Client: What surface of the target does the binder cover?

Consultant: A largely hydrophobic, mostly helical face of a DUF4134 domain-containing protein. The binder, a 94-residue minibinder, lays its first helix along it. Every structure and binding outcome here is a computed prediction, with no experimental measurement behind it.

Client: The target sequence is: MFKLISITSGVVLTLTSVYVAQKKINESLKDDEELRDMLPAARLVTSFATTVIVGGLVNKIIQSVFK

The starting binder is: SKEKEKEEVLNAVTAAQTAIAIYELKKLYEHFKVMIRKIERRAEEKEEQGEPPSEKDEKLKKKLKKMMKIIAKLIKAQQKRKKNSLINLIKLAQ

Structure prediction before any mutation:
């Protein structure tokens, strides 16, 4: 039970962080016509960076919870 | 044991994280591929009009191709990390 909850929490935290980051980038760039055509690429770059960075942080938190 | 359980959780989460990253990188790769095709179509239209291709477009195409090579390398690296995490899970099951 604790193992499954930990795995689920780690994945959900990572996905939620990606969602929030995408929303913020979309809001920051939606009104800039010069950069608007770059929005799909910017969202994907942001999503990848967030997955890597927050994923690493989540994994460190998991290590701390298990001692 | 708690140590075995910790390693199982870390490897499972890592496998999921790499799967997410691979998906994101593949979508980015495909987006750049679409952008290059649009540039190539614009160049074909100018050739039909007897005009040289846009310098801006050719520069952008070159940058996109370079970035696609980097993305492909990142996909391979994430695939390797995913594979290693799955191998570790198999080892832990023994």
């Amino acid at each position: 039970m604790f193992k499954l909850i930990s795995i689920t929490s780690g994945v959900v935290l990572t996905l939620t962080s990606v969602y929030v980051a995408q929303k913020k980038i979309n809001e920051s760039l939606k009104d800039d016509e010069e950069l608007r055509d770059m929005l799909p690429a910017a969202r994907l770059v942001t999503s990848f960076a967030t997955t890597v960075i927050v994923g690493g942080l989540v994994n460190k938190i998991i290590q701390s919870v298990f001692k | 044991s708690k140590e075995k359980e910790k390693e199982e959780v870390l490897n499972a989460v890592t496998a999921a994280q790499t799967a997410i990253a691979i998906y994101e990188l593949k979508k980015l790769y495909e987006h750049f591929k679409v952008m290059i095709r649009k540039i190539e179509r614009r160049a074909e239209e100018k050739e039909e009009q007897g005009e040289p291709p846009s310098e801006k477009d050719e520069k952008l195409k070159k940058k996109l191709k370079k970035m696609m090579k980097i993305i492909a390398k990142l996909i391979k690296a994430q695939q390797k990390r995913k594979k290693n995490s799955l191998i570790n899970l198999i080892k832990l099951a023994q």

Each mutant is compared with the parent sequence, meaning the best design so far. What happens with Leu25 to Tyr plus Leu74 to Trp? The binder's Leu25 rests against the target's Phe48, which Leu74 only grazes.

Consultant: The modelled interface deteriorates sharply, and the binder can no longer be placed reliably. Two larger aromatic side chains may crowd Phe48, though their effects cannot be separated.

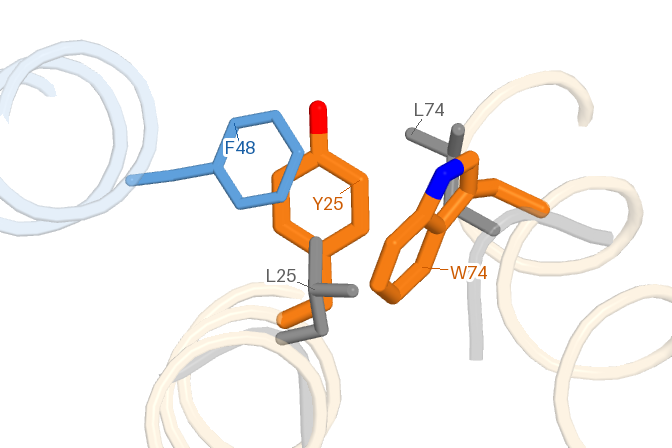
Leu25 to Tyr and Leu74 to Trp near target Phe48, with old side chains gray, new ones orange and target residues blue. Throughout, dashed lines are the polar contacts of just the one model drawn; the text counts only contacts that most of the models share.

Client: And Leu25 to Met alone, at that same contact with Phe48?

Consultant: Predicted affinity decreases. Methionine still reaches Phe48, but the binder's Leu28 loses the target's Val45. Branched leucine probably seats this stretch of helix better than a flexible, unbranched chain.

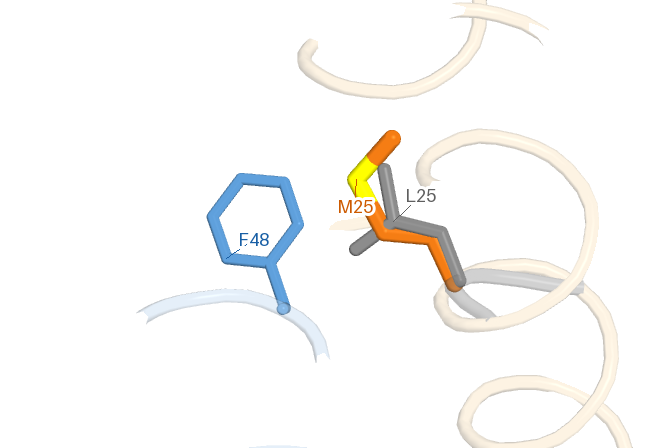
Leu25 to Met beside target Phe48.

Client: What about Glu3 to His with Gln17 to Asn? Glu3 makes no lasting contact. Gln17 hydrogen-bonds to the target's Thr14, Asn59 and the backbone of Gly55.

Consultant: The modelled interface improves, and this mutant becomes the parent sequence. Asn17 keeps the hydrogen bond to target Thr14 and nestles against it, giving up Asn59 and Gly55, while His3 stays off the target. The shorter amide may fit better between the helices, but neither mutation is tested alone.

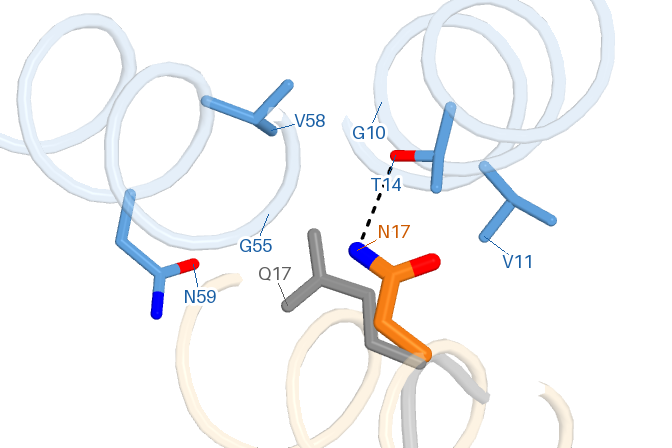
Gln17 to Asn among target Thr14, Gly55 and Asn59.

Client: The binder's Ile20 lies against the target's Leu15 and Thr51. How does Ile20 to Leu fare?

Consultant: Predicted affinity is essentially unchanged, so Ile20 stays. Leucine meets the same residues, suggesting that this spot accepts either branching pattern in a hydrophobic side chain of this size.

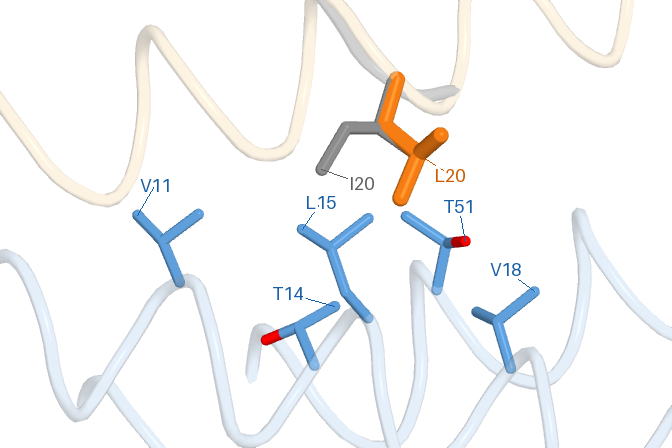
Ile20 to Leu near target Leu15 and Thr51.

Client: Take Ala16 to Leu with Leu74 to Gln. Ala16 touches the target's Val11, and Leu74 brushes Phe48.

Consultant: The modelled interface holds level, and neither mutation is kept. Leu16 still touches Val11, and Gln74 leans on Phe48. The extra bulk at 16 finds no new partner, which may be why nothing is gained.

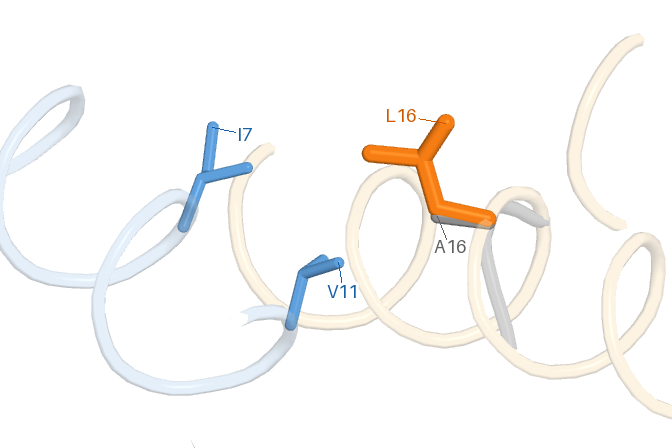
Ala16 to Leu near target Ile7 and Val11.

Client: How about Glu24 to Val with Arg81 to Thr? Glu24 lies against the target's Ser47 and Phe48, hydrogen-bonding to Thr51 and the Phe48 backbone. Arg81 only skims the target's Asn59.

Consultant: There is a large decrease in predicted affinity. Val24 touches Leu44, Ser47 and Phe48, but its side chain cannot hydrogen-bond, and Thr81 has no stable contact. Losing the polar anchor is a plausible cause, although the mutation at 81 may contribute.

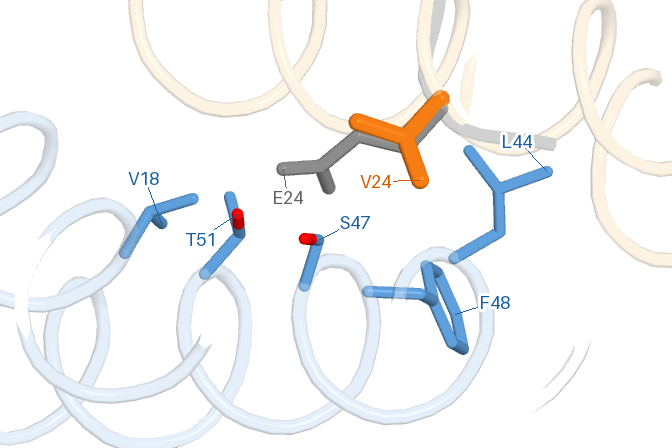
Glu24 to Val near target Leu44, Ser47, Phe48 and Thr51.

Client: Further along, the binder's His31 sits on the target's Pro40 and Ala41. What does His31 to Phe do?

Consultant: Predicted affinity increases, and Phe31 joins the parent sequence. It covers the same residues, while the binder's Phe32 now reaches Ala41 and its Met35 reaches the target's Met38. A nonpolar ring likely suits this hydrophobic patch better than polar histidine, letting its neighbours settle in too.

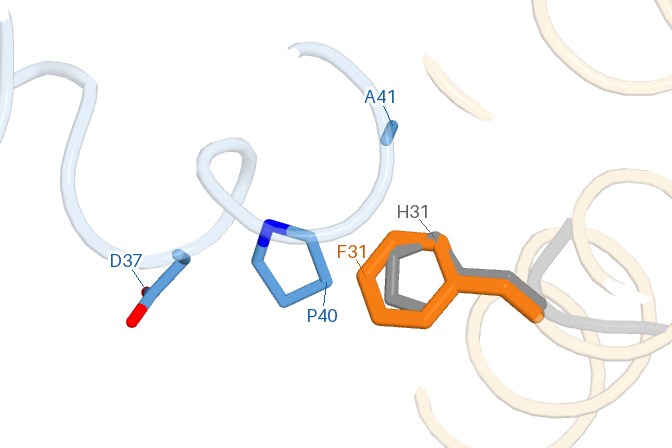
His31 to Phe beside target Asp37, Pro40 and Ala41.

Client: Suppose Ile20 to Leu is paired with Pro53 to Ala. Ile20 touches Leu15 and Thr51, and Pro53 is in a binder loop, clear of the target.

Consultant: The modelled interface is much the same, so the parent sequence stands. Leu20 keeps those contacts and Ala53 gains none, consistent with position 20 tolerating either isomer.

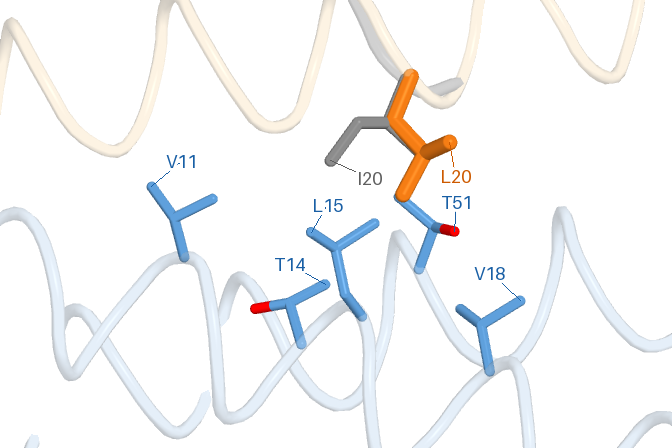
Ile20 to Leu with target Leu15, Val18 and Thr51.

Client: And Lys27 to Arg, where the binder's lysine lies along the target's Leu44?

Consultant: Predicted affinity barely moves, and Lys27 remains. Arginine also lies along Leu44. The contact presumably uses the hydrocarbon stem that both side chains have, so the charged tip matters little.

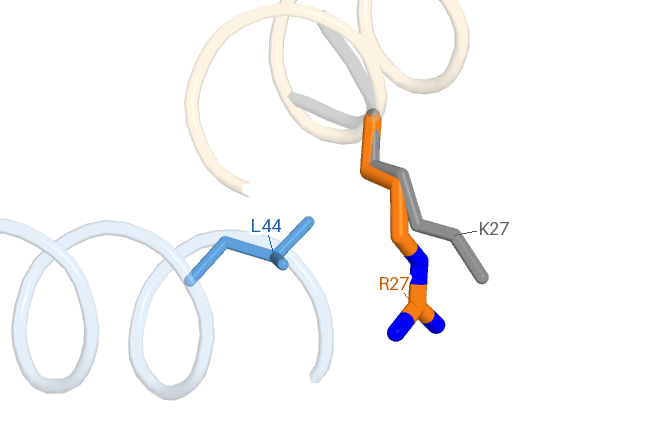
Lys27 to Arg beside target Leu44.

Client: Near the start of the helix, Lys6 rests on the target's Phe66. What comes of Lys6 to Pro?

Consultant: The modelled interface deteriorates. Pro6 still touches Phe66, but the binder's Glu5 and Val9 both lose it. Proline lacks the backbone NH used in helical hydrogen bonding, so it may distort this turn and displace its neighbours.

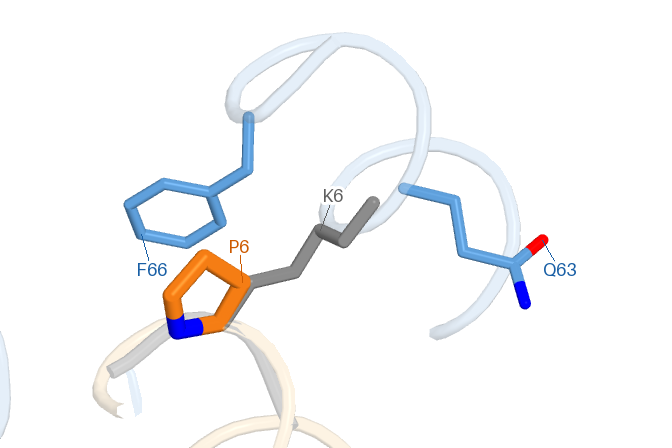
Lys6 to Pro near target Gln63 and Phe66.

Client: What about Phe31 to Met, replacing the ring that covers the target's Pro40 and Ala41?

Consultant: Predicted affinity decreases. Met31 keeps both and adds Leu44, yet the binder's Phe32 loses Ala41 and its Met35 loses Met38. Given the histidine result, hydrophobicity alone seems insufficient: a ring that is both rigid and nonpolar appears to fit best.

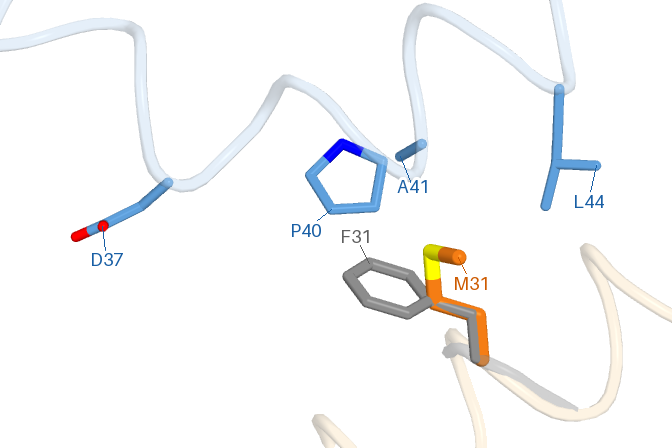
Phe31 to Met near target Pro40, Ala41 and Leu44.

Client: Consider Leu10 to Phe with Leu28 to Met. Leu10 contacts the target's Asn59, Ile62 and Gln63, and Leu28 contacts Ala41, Leu44 and Val45.

Consultant: The modelled interface deteriorates badly. Phe10 retains only Asn59, Met28 loses Ala41, and the binder's Met35 comes away from Met38. Each leucine seems well matched to its site, but how the loss divides between them is unknown.

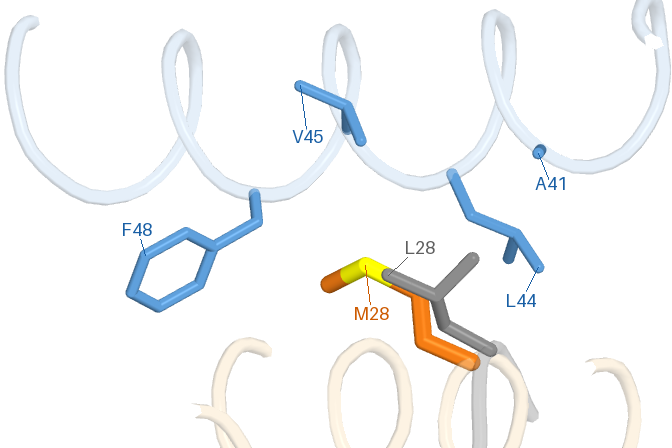
Leu28 to Met among target Ala41, Leu44, Val45 and Phe48.

Client: How does Ala21 to Leu with Glu24 to Gln turn out? Both original residues touch the target's Phe48, and Glu24 also meets Ser47 and hydrogen-bonds to Thr51 and the Phe48 backbone.

Consultant: Predicted affinity decreases steeply, and no dependable binding arrangement emerges. Leucine may be too large for the space beside Phe48. Glutamine can still hydrogen-bond, but it changes the charge and the donor pattern, so either mutation could be responsible.

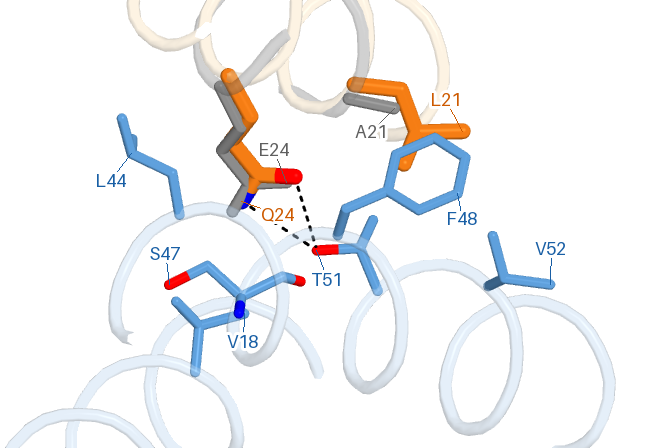
Ala21 to Leu and Glu24 to Gln near target Ser47, Phe48 and Thr51.

Client: And Ala21 to Val with Leu25 to Glu, both at residues that touch Phe48?

Consultant: Here the modelled interface deteriorates severely, leaving the binder's position uncertain. Valine adds bulk and favors helices less than alanine, while glutamate would put a charge against a hydrophobic ring. Either could disturb the fit around Phe48.

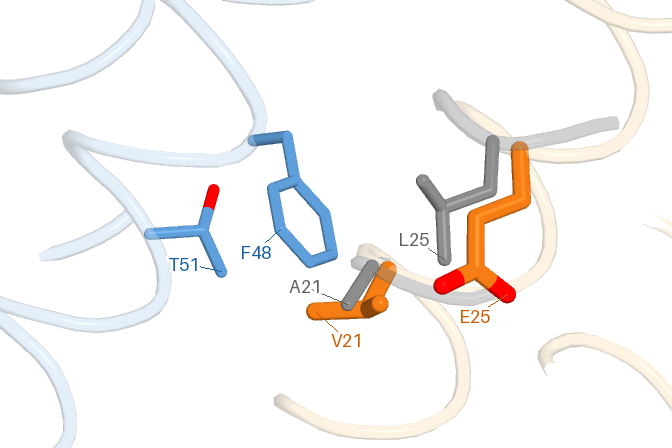
Ala21 to Val and Leu25 to Glu near target Phe48 and Thr51.

Client: What of Val13 to Leu with Lys69 to Pro? In the parent sequence, Val13 touches the target's Ile7 and Ile62, and Lys69, in the binder's second helix, has no persistent contact.

Consultant: Predicted affinity increases, and both mutations are carried forward. Leu13 keeps its partners and extends to the target's Gly10 and Val58, while Pro69 stays off the interface. The binder's Phe31 gains Met38, though Phe32 and Met35 lose their contacts with Ala41 and Met38. Leucine plausibly fills the space between the target's helices better, but an indirect effect of Pro69 cannot be excluded.

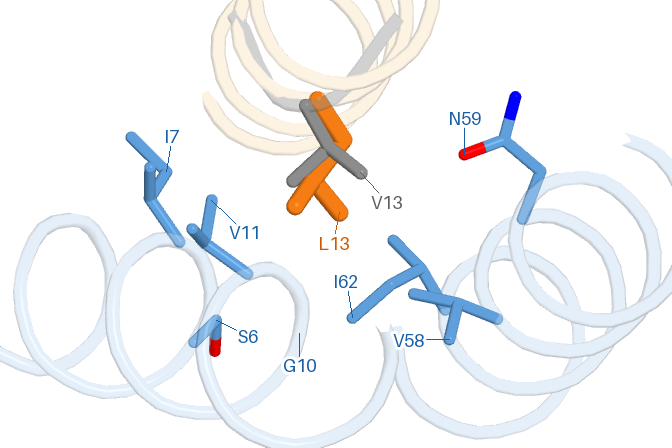
Val13 to Leu among target Ile7, Gly10, Val58 and Ile62.

Client: What happens with Leu25 to Pro and Leu60 to Val? Leu25 sits against Phe48, and the binder's Leu60 does not engage the target.

Consultant: The modelled interface deteriorates drastically, with no trustworthy placement of the binder. A proline midway along the binding helix could kink it while also removing leucine's contact, though Val60 might affect the binder's own fold.

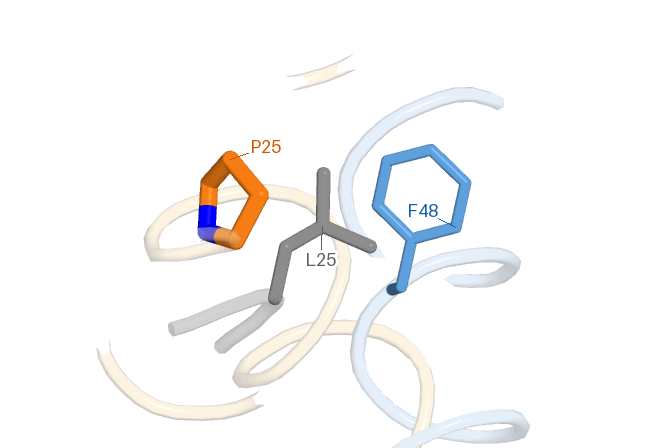
Leu25 to Pro near target Phe48, with the mutant laid onto the earlier design's pose.

Client: The binder's Val9 is surrounded by the target's Lys3, Ser6, Ile7, Ile62 and Phe66. How does Val9 to Phe fare?

Consultant: Predicted affinity decreases markedly. Phe9 keeps Ser6, Ile7 and Ile62 but loses Lys3 and Phe66. Nearby, the binder's Glu5 loses Phe66, Glu8 no longer rests against Lys3, and Leu13 loses Ile7. The ring is probably too big for this pocket and pushes the helix away.

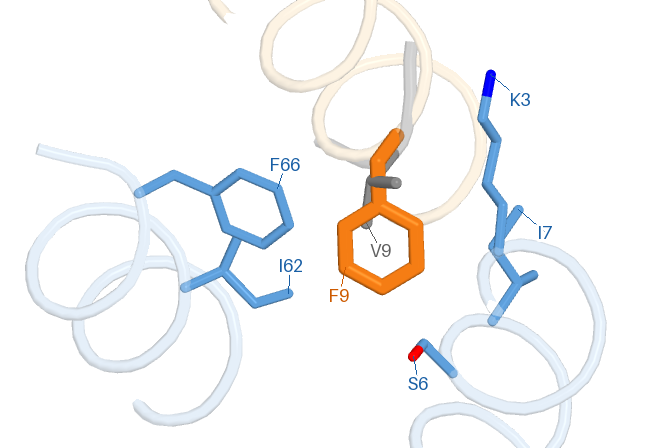
Val9 to Phe among target Lys3, Ser6, Ile7, Ile62 and Phe66.

Client: Which design is best overall?

Consultant: The one carrying Glu3 to His, Val13 to Leu, Gln17 to Asn, His31 to Phe and Lys69 to Pro. Its modelled interface is confidently placed and greatly improved over the start, and its sequence is: SKHKEKEEVLNALTAANTAIAIYELKKLYEFFKVMIRKIERRAEEKEEQGEPPSEKDEKLKKKLKKMMPIIAKLIKAQQKRKKNSLINLIKLAQ

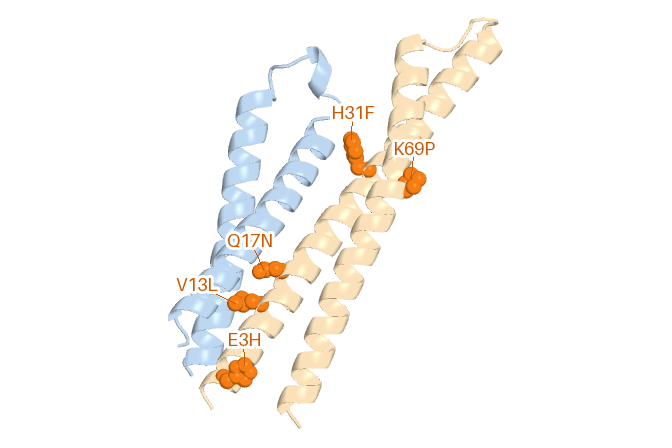
The final complex, with the target pale blue, the binder pale orange and side chains that differ from the start as orange spheres.

Client: So what does this target want from a binder?

Consultant: The predictions favor an unbroken helix with closely fitted hydrophobic side chains. That means a compact valine at binder position 9, leucines at 10, 13, 25 and 28, isoleucine or leucine at 20, and a small alanine at 21 beside the target's Phe48. At 31 they favor a nonpolar ring over the target's Met38, Pro40 and Ala41.

The favored design also has polar anchors: its Glu8 forms a salt bridge with target Lys3, and its Thr14, Asn17 and Glu24 hydrogen-bond to target Asn59, Thr14 and Thr51, respectively. The preferences at 10, 13, 17, 21, 24 and 28 rest on paired mutations and are less certain, while 8 and 14 are never varied.

The predictions argue against a bulky ring at 9, methionine at 25 or 31, and proline in the binding helix. More tentatively, they disfavor added bulk or charge against Phe48 and the loss of glutamate at 24.